The target is the DNA replication domain protein from Acinetobacter.

Target sequence: MKSLTVLELSKLYNINRQTIYNNIKKGILSKNSQNKIDLAEAIRVFGEPVKKQDVKEPVKIDSPNSAEVLLLRQQIDMLKNQLDDAKDREL

Starting binder, a nanobody numbered sequentially along its chain: QVQLVESGGGLVQAGGSLRLSCTASGRTFGMVEEAWFRQAPGKEREFLATVDVDVGYTYYMDSVKGRFTISRDKGKNTVYLQMDSLKPEDTAVYYCTAEFEDGDAYQYWGQGTQVTVSS

A model of the two together, with the target as the first chain:
């Protein structure tokens, strides 16, 4: 049975960790003996995860070379460079 | 890499108290949660208590709730487990571990500290 930590669940559902903690406090979610939450419980509470994988591929109708897509790609590249610089300082 | 070192274990009579420490060194940036586990002979390692370093949320398994208290000294990169009203069933090796923002959960463990509770 797959189990995830609070941090892993927050990333999977793109929700704040506090929301998950509140559900644990209310008894709606529970932690197992490995400090993890069963994914089946999380699905019952939050539904199937809506994943960014649904948008990994380009939109079939819109060209990946449209002006809007190109601008977003430029912004993503800039943020990746800033992230890499921050990781270097972290070391 | 982070290094975790547990200390404070020992022999104590039932009803007694111990305070365990876990000091993190090396790369501690990005730590989001610290947890205490224990492992008795012939059993699987089991979770006891945790603290979220950002939100301050603490959580305890029912077996230790009300007897154990987890706390942190941020200035020393140290988490503590205050264990009161100890029982022989608490005899185990106690381990600390951590979860980091960018890492898989619980990849780093200390060597553990032995707690022995006699009747």
């Amino acid at each position: 049975m797959k189990s995830l930590t609070v941090l892993e669940l927050s990333k999977l559902y793109n929700i704040n960790r506090q929301t998950i903690y509140n559900n644990i406090k209310k008894g709606i979610l529970s932690k197992n003996s490995q400090n993890k939450i069963d994914l089946a419980e999380a699905i019952r509470v939050f539904g199937e995860p809506v994943k960014k994988q649904d948008v990994k591929e380009p939109v079939k109708i819109d060209s990946p070379n449209s002006a809007e897509v190109l601008l977003l790609r430029q912004q993503i590249d800039m943020l990746k460079n800033q992230l890499d610089d921050a990781k270097d300082r972290e070391l | 890499q982070v290094q975790l070192v547990e200390s404070g274990g020992g022999l104590v009579q039932a009803g007694g108290s111990l305070r365990l420490s876990c000091t993190a060194s090396g790369r501690t940036f990005g730590m989001v949660e610290e947890a205490w586990f224990r492992q008795a002979p012939g059993k699987e390692r089991e979770f006891l208590a945790t603290v979220d370093v950002d939100v301050g949320y603490t959580y305890y398994m029912d077996s230790v709730k009300g007897r154990f208290t987890i706390s942190r000294d941020k200035g020393k990169n140290t988490v503590y487990l205050q264990m009161d009203s100890l029982k022989p069933e608490d005899t185990a090796v106690y381990y600390c571990t951590a979860e980091f923002e960018d890492g898989d959960a619980y990849q780093y463990w200390g060597q553990g500290t032995q707690v022995t509770v006699s009747s």

No assay is run here; every structure, and every effect on binding, is computed by a model.

**Mutant 1: D to L at position 52, with D to Y at position 104**

The starting binder is the first incumbent, and each mutant is built on the incumbent of the moment. In CDR2, binder D52 forms a salt bridge with target R17 and both hydrogen-bonds to and lies against target Y21. In CDR3, binder D104 has no steady contact with the target. Assuming the binder acquires both edits, the complex with the target is predicted to be less stable, so the incumbent stays. The model does not place this mutant reliably, so its new contacts cannot be read. Leucine has no charge to offer R17, a likely part of the loss, but the two edits are not separated here.

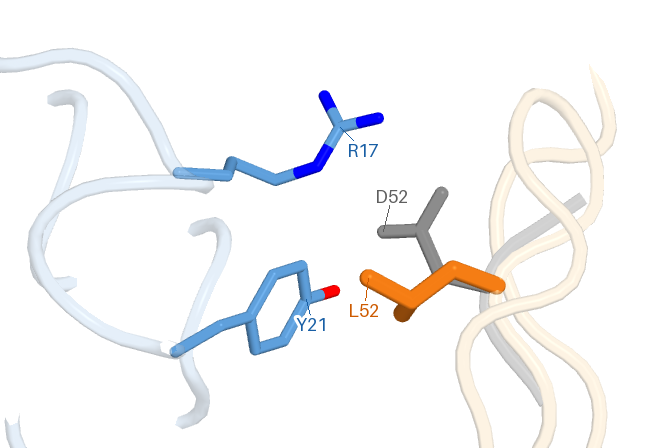
D to L at position 52, with the old side chain gray, the new one orange, and target residues R17 and Y21 blue. Dashes in these pictures mark polar contacts in a single prediction; the discussion ignores those that don't recur across predictions.

**Mutant 2: Y to F at position 106**

Binder Y106, in CDR3, lies against target T5 and N35 and hydrogen-bonds to N35. The edit removes only its hydroxyl. If Y to F at position 106 is made, the binder is predicted to bind the target better, and this mutant becomes the incumbent. F106 itself has no steady contact with the target. Elsewhere, binder F37 now reaches N35, F47 reaches K31 and E101 reaches L7, while E101 gives up a backbone hydrogen bond to K11. The added contacts of the neighbors may outweigh the lost hydrogen bond, though the contacts alone do not prove it.

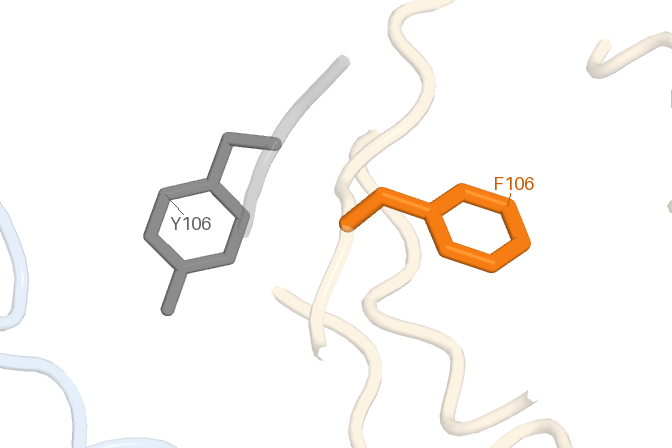
Y to F at position 106, with no target residue close enough to be drawn.

**Mutant 3: Y to S at position 57**

Binder Y57, in CDR2, rests its aromatic ring against target Y21. Serine is small and polar, with no ring. Entry note: the Y to S variant at position 57 is predicted to bind the target far less tightly than the incumbent, which is kept. The model finds no dependable placement for S57, so no replacement contact can be claimed. The likely reason is the loss of a large aromatic surface beside Y21.

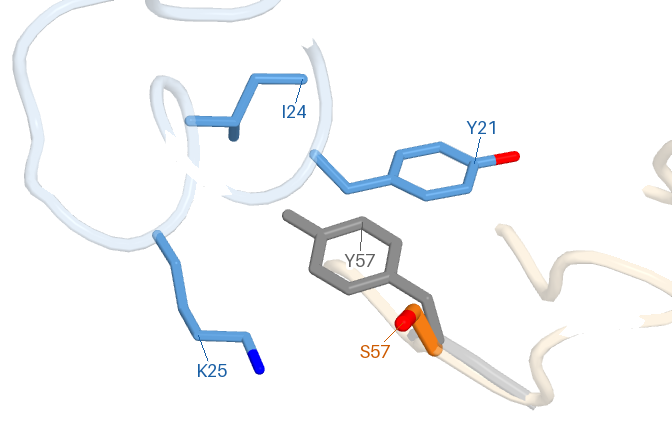
Y to S at position 57, near target residues Y21, I24 and K25.

**Mutant 4: D to L at position 52**

This edit returns without a companion, now on the incumbent that carries F106. Binder D52 still has its salt bridge with target R17 and its hydrogen bond to Y21. Carrying D to L at position 52, the binder is predicted to bind far worse than the incumbent, which remains in place. Again the new residue has no trustworthy position. With no second edit to share the blame, the result points to D52 itself: leucine can supply neither the negative charge nor the hydrogen bond.

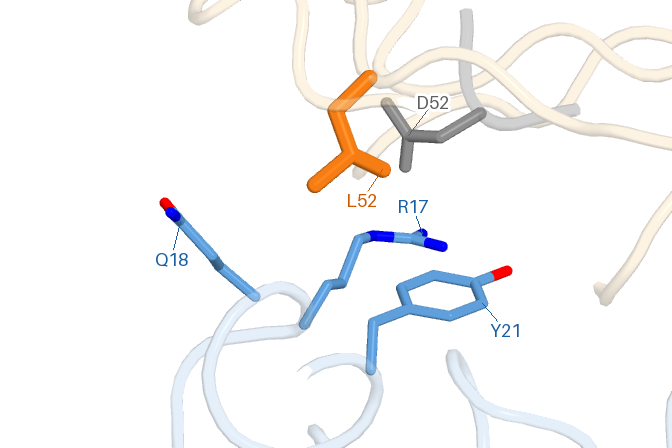
D to L at position 52, near target residues R17, Q18 and Y21.

**Mutant 5: F to S at position 29, with M to I at position 31**

Both binder residues are in CDR1, and neither steadily touches the target. Where these two edits are made, this binder's predicted affinity slips, and the incumbent is retained. S29 and I31 make no steady contacts either. The changes appear elsewhere: binder V55 gains contact with target Y21, and E101 gains a backbone hydrogen bond to K11 but loses its salt bridge with that lysine, while G103 loses a backbone hydrogen bond to K11. The lost salt bridge may contribute, but the contacts do not show how the CDR1 edits cause it, or which of them matters.

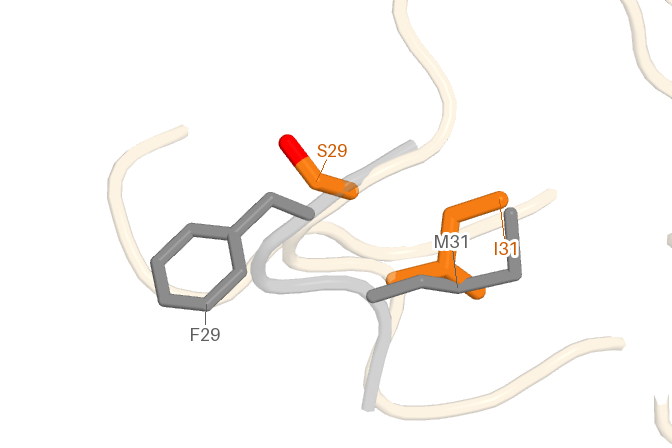
F to S at position 29 and M to I at position 31, with no target residue close enough to be drawn.

**Mutant 6: V to I at position 55, with D to Y at position 104**

Binder V55, in CDR2, only grazes target Q18, and D104, in CDR3, has slight contact with K11. For the variant with both edits, the predicted strength of binding grows, and it becomes the incumbent. I55 now lies against R17, Q18 and Y21, while Y104 makes only light contact with K11 and R73. In exchange, binder D54 loses a salt bridge with R17, and G103 loses its backbone hydrogen bond to K11. The larger nonpolar side chain at position 55 plausibly helps by covering more of the target, but the edits come together and neither can take sole credit.

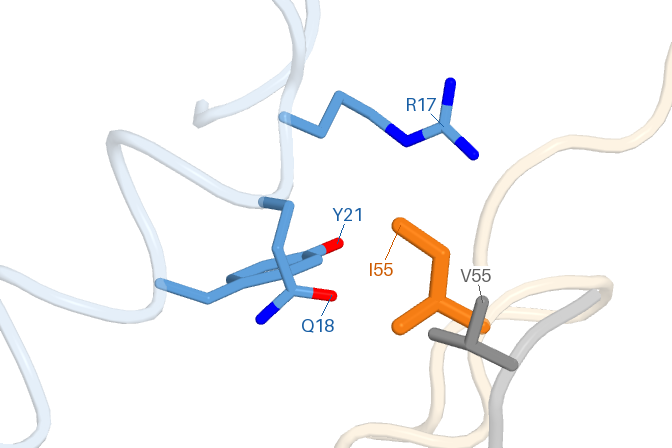
V to I at position 55, near target residues R17, Q18 and Y21.

**Mutant 7: Y to T at position 108**

Binder Y108 is in CDR3 and makes no steady contact with the target. Threonine is smaller and has no aromatic ring. Assuming the binder acquires Y to T at position 108, the complex with the target is predicted to be about as stable as before, so the incumbent does not change. T108 is also without steady contacts. Binder R27 newly touches target K80 and D84, with no clear predicted benefit. A position away from the interface plausibly tolerates such a change.

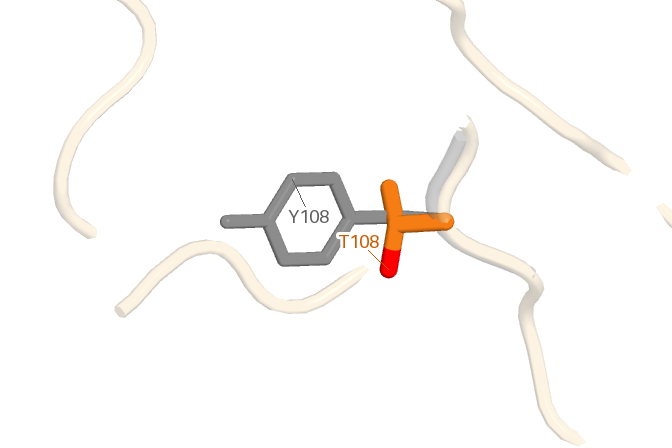
Y to T at position 108, with no target residue close enough to be drawn.

**Mutant 8: D to S at position 52**

Serine is polar, like the aspartate it replaces, but shorter and uncharged. Binder D52 holds target R17 by a salt bridge and Y21 by a hydrogen bond and close contact. If D to S at position 52 is made, the binder is predicted to bind the target worse, and the incumbent holds. S52 still lies against Y21 but has neither polar link. Nearby, binder E33 gains a hydrogen bond to Y21 and D54 a salt bridge with R17. These apparently do not make up for what D52 provides, which suggests that its charge matters at this exact position.

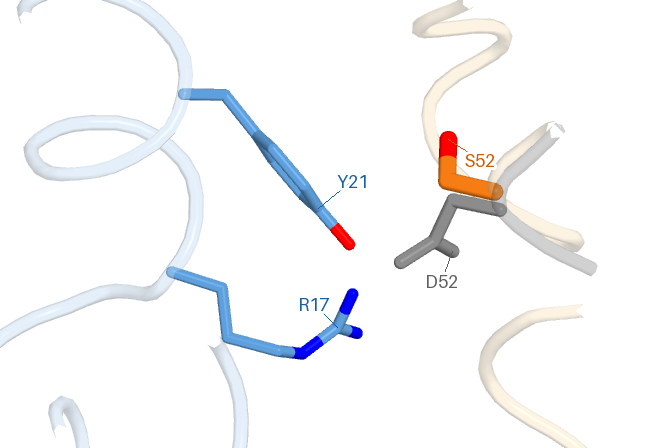
D to S at position 52, near target residues R17 and Y21.

**Mutant 9: E to V at position 99**

Binder E99, in CDR3, hydrogen-bonds to target T5 and lies against T5 and L7. It also sits near target E8, which has the same negative charge. Valine removes that charge. Entry note: the E to V variant at position 99 is predicted to bind the target far less tightly than the incumbent, which stays. V99 keeps only a faint contact with L7. Relief from E8 does not seem to repay the lost hydrogen bond and the lost contact with T5.

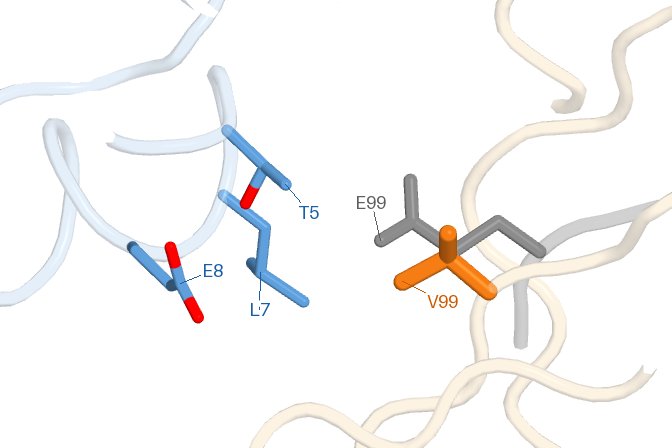
E to V at position 99, near target residues T5, L7 and E8.

**Mutant 10: Y to K at position 57**

Lysine is long, flexible and positively charged, whereas binder Y57 sets a flat ring against target Y21. Carrying Y to K at position 57, the binder is predicted to bind far worse than the incumbent, which is not replaced. K57 has no position the model can be trusted on. Length alone does not appear to stand in for the ring, and a positive charge near target K25 may add to the difficulty.

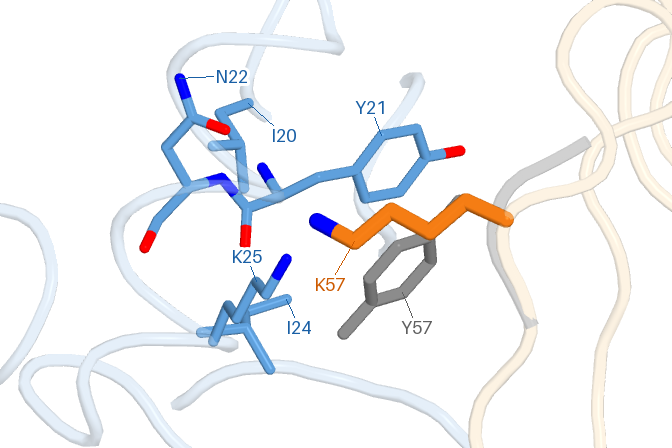
Y to K at position 57, near target residues I20, Y21, N22, I24 and K25.

**Mutant 11: I to D at position 55, with F to Y at position 106**

Binder I55 lies against target R17, Q18 and Y21, while F106 has no steady contact. The second edit restores the starting residue. Where both edits are made, this binder's predicted affinity slips by a wide margin, and the incumbent survives. The binder shifts on the target. D55 hydrogen-bonds to Q18, Y106 regains its contacts with T5 and N35 and its hydrogen bond to N35, and D54 gains a salt bridge with R17, but F37 loses N35. Giving up the nonpolar contact of I55 is a likely cost, though the paired edits leave the shares unsettled.

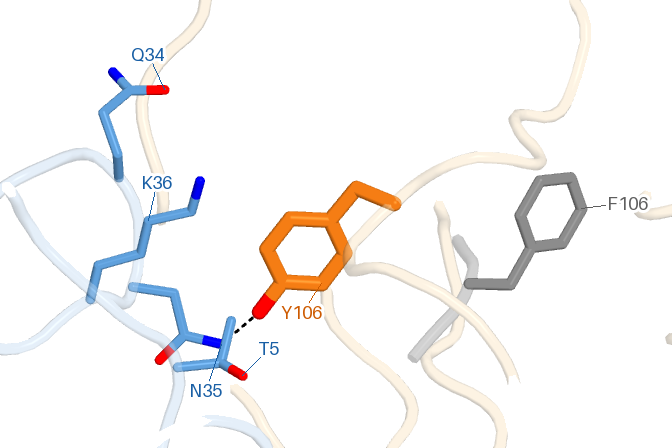
F to Y at position 106, near target residues T5, Q34, N35 and K36.

**Mutant 12: E to M at position 99**

Methionine is long enough to cover similar ground to binder E99, but it has no charge. E99 hydrogen-bonds to target T5 and touches L7, with E8 nearby. For the E to M variant at position 99, the predicted strength of binding shrinks, and the incumbent is kept. M99 still lies against T5 and L7; what disappears is the hydrogen bond to T5. That loss is the likely reason, since the nonpolar contact remains.

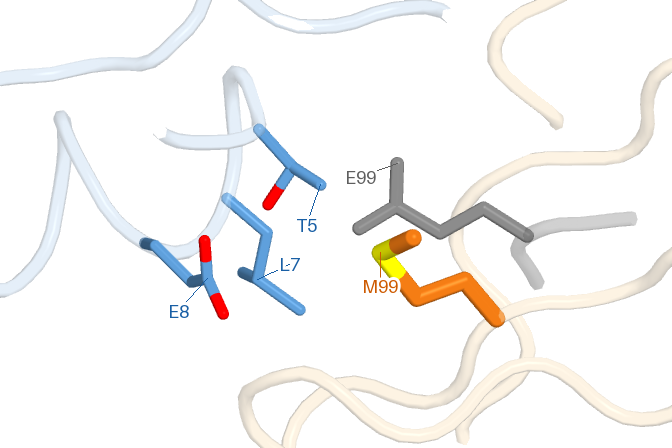
E to M at position 99, near target residues T5, L7 and E8.

**Mutant 13: E to H at position 99**

Histidine brings a polar ring to the place where binder E99 hydrogen-bonds to target T5 and lies against L7. Assuming the binder acquires E to H at position 99, the complex with the target is predicted to be far less stable, so the incumbent continues. H99 touches T5 and L7 but has no hydrogen bond to T5. The binder also shifts, and F106 comes to rest against K36. A polar side chain is apparently not enough here if it does not restore the link to T5.

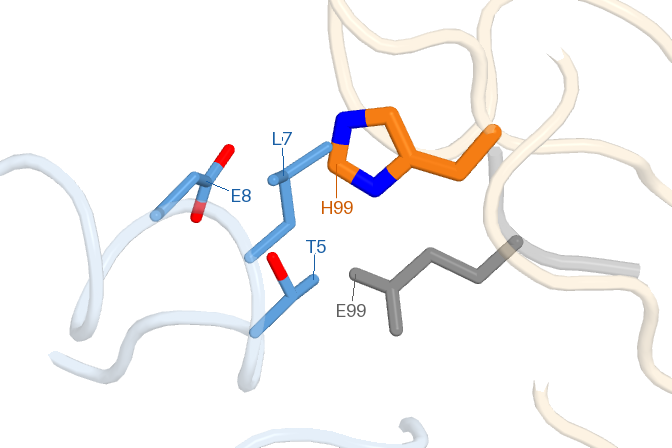
E to H at position 99, near target residues T5, L7 and E8.

**Mutant 14: F to L at position 106**

Binder F106 has no steady contact with the target. Leucine stays nonpolar but is not aromatic. If F to L at position 106 is made, the binder is predicted to bind the target about equally well, and the incumbent is left as it is. L106 lies against target I76, a new contact with no clear predicted gain. The position seems to accept either nonpolar side chain.

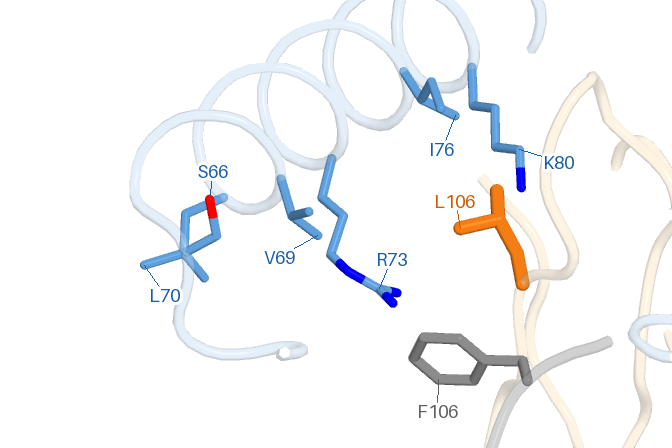
F to L at position 106, near target residues S66, V69, L70, R73, I76 and K80.

**Mutant 15: Y to D at position 59**

Binder Y59, in CDR2, lies against target I24 and K31. Aspartate is much smaller and negatively charged. Entry note: the Y to D variant at position 59 is predicted to bind the target far less tightly than the incumbent, which stands. D59 has only marginal contact with I24 and K31, and no salt bridge with K31 appears. The binder shifts: F37 loses N35 and F47 loses S33, while A105 gains T5. The lost aromatic surface is the likely root of the decline.

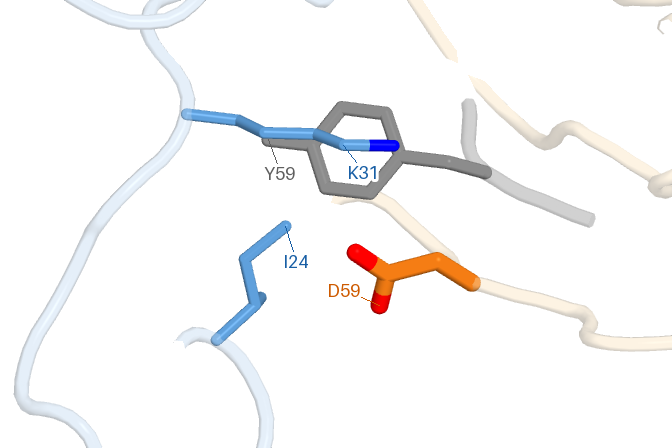
Y to D at position 59, near target residues I24 and K31.

**Mutant 16: Y to F at position 57**

This edit keeps the aromatic ring of binder Y57 and removes its hydroxyl. The tyrosine lies against target Y21, with no hydrogen bond to the target. Carrying Y to F at position 57, the binder is predicted to bind better than the incumbent, and it takes over that role. F57 touches Y21, I24 and K25. The ring appears to be what this site uses, and a less polar edge may suit the surface beside I24.

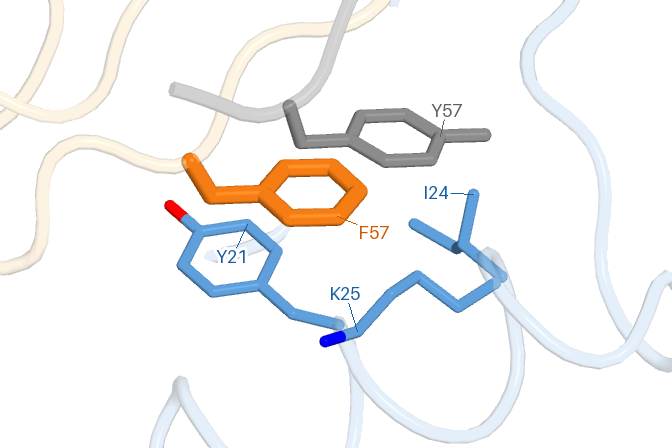
Y to F at position 57, near target residues Y21, I24 and K25.

**What this target wants from a binder**

The last mutant is the overall best, predicted to bind far better than the starting binder. It carries Y to F at 57, V to I at 55, D to Y at 104 and Y to F at 106.

Final binder sequence: QVQLVESGGGLVQAGGSLRLSCTASGRTFGMVEEAWFRQAPGKEREFLATVDVDIGFTYYMDSVKGRFTISRDKGKNTVYLQMDSLKPEDTAVYYCTAEFEDGYAFQYWGQGTQVTVSS

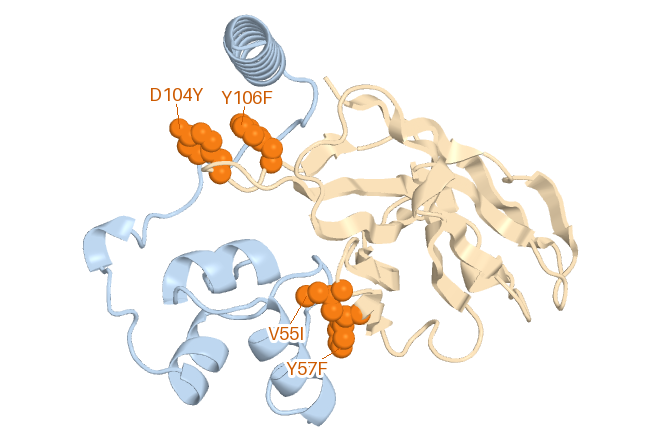
The whole final complex, with the target pale blue, the binder pale orange, and the side chains that differ from the start shown as orange spheres.

The predictions favor a binder that meets the target's helical surface with aromatic and nonpolar side chains, held in place by a few well-placed acids. Position 57 wants an aromatic ring, with phenylalanine preferred to tyrosine; serine and lysine are both predicted to be costly. Position 59 also favors its tyrosine, which lies against target I24 and K31, over aspartate. At position 55, isoleucine covers R17, Q18 and Y21 and looks better than valine or aspartate, although each comparison includes a second edit.

Position 52 wants aspartate, which joins R17 and Y21; neither leucine nor serine replaces it. Position 99 wants glutamate for its hydrogen bond to T5, despite the nearby negative charge of E8. Valine, methionine and histidine all lose that bond and are all predicted to bind less well.

Position 106 favors a nonpolar side chain: phenylalanine is predicted to be better than tyrosine, and leucine about equal to phenylalanine. The value of tyrosine at 104 remains uncertain because it is never tested alone. Position 108 tolerates threonine, while the paired edits at 29 and 31 warn that residues without target contacts can still matter.

In the final model, binder E33 also pairs with K31 and hydrogen-bonds to N35, E101 pairs with K11, and F37 and F47 cover the loop around Q34 and N35. These positions are not edited here, so keeping them is a cautious choice rather than a tested lesson. Above all, the predictions advise against removing the acids at 52 and 99 or the aromatic rings at 57 and 59.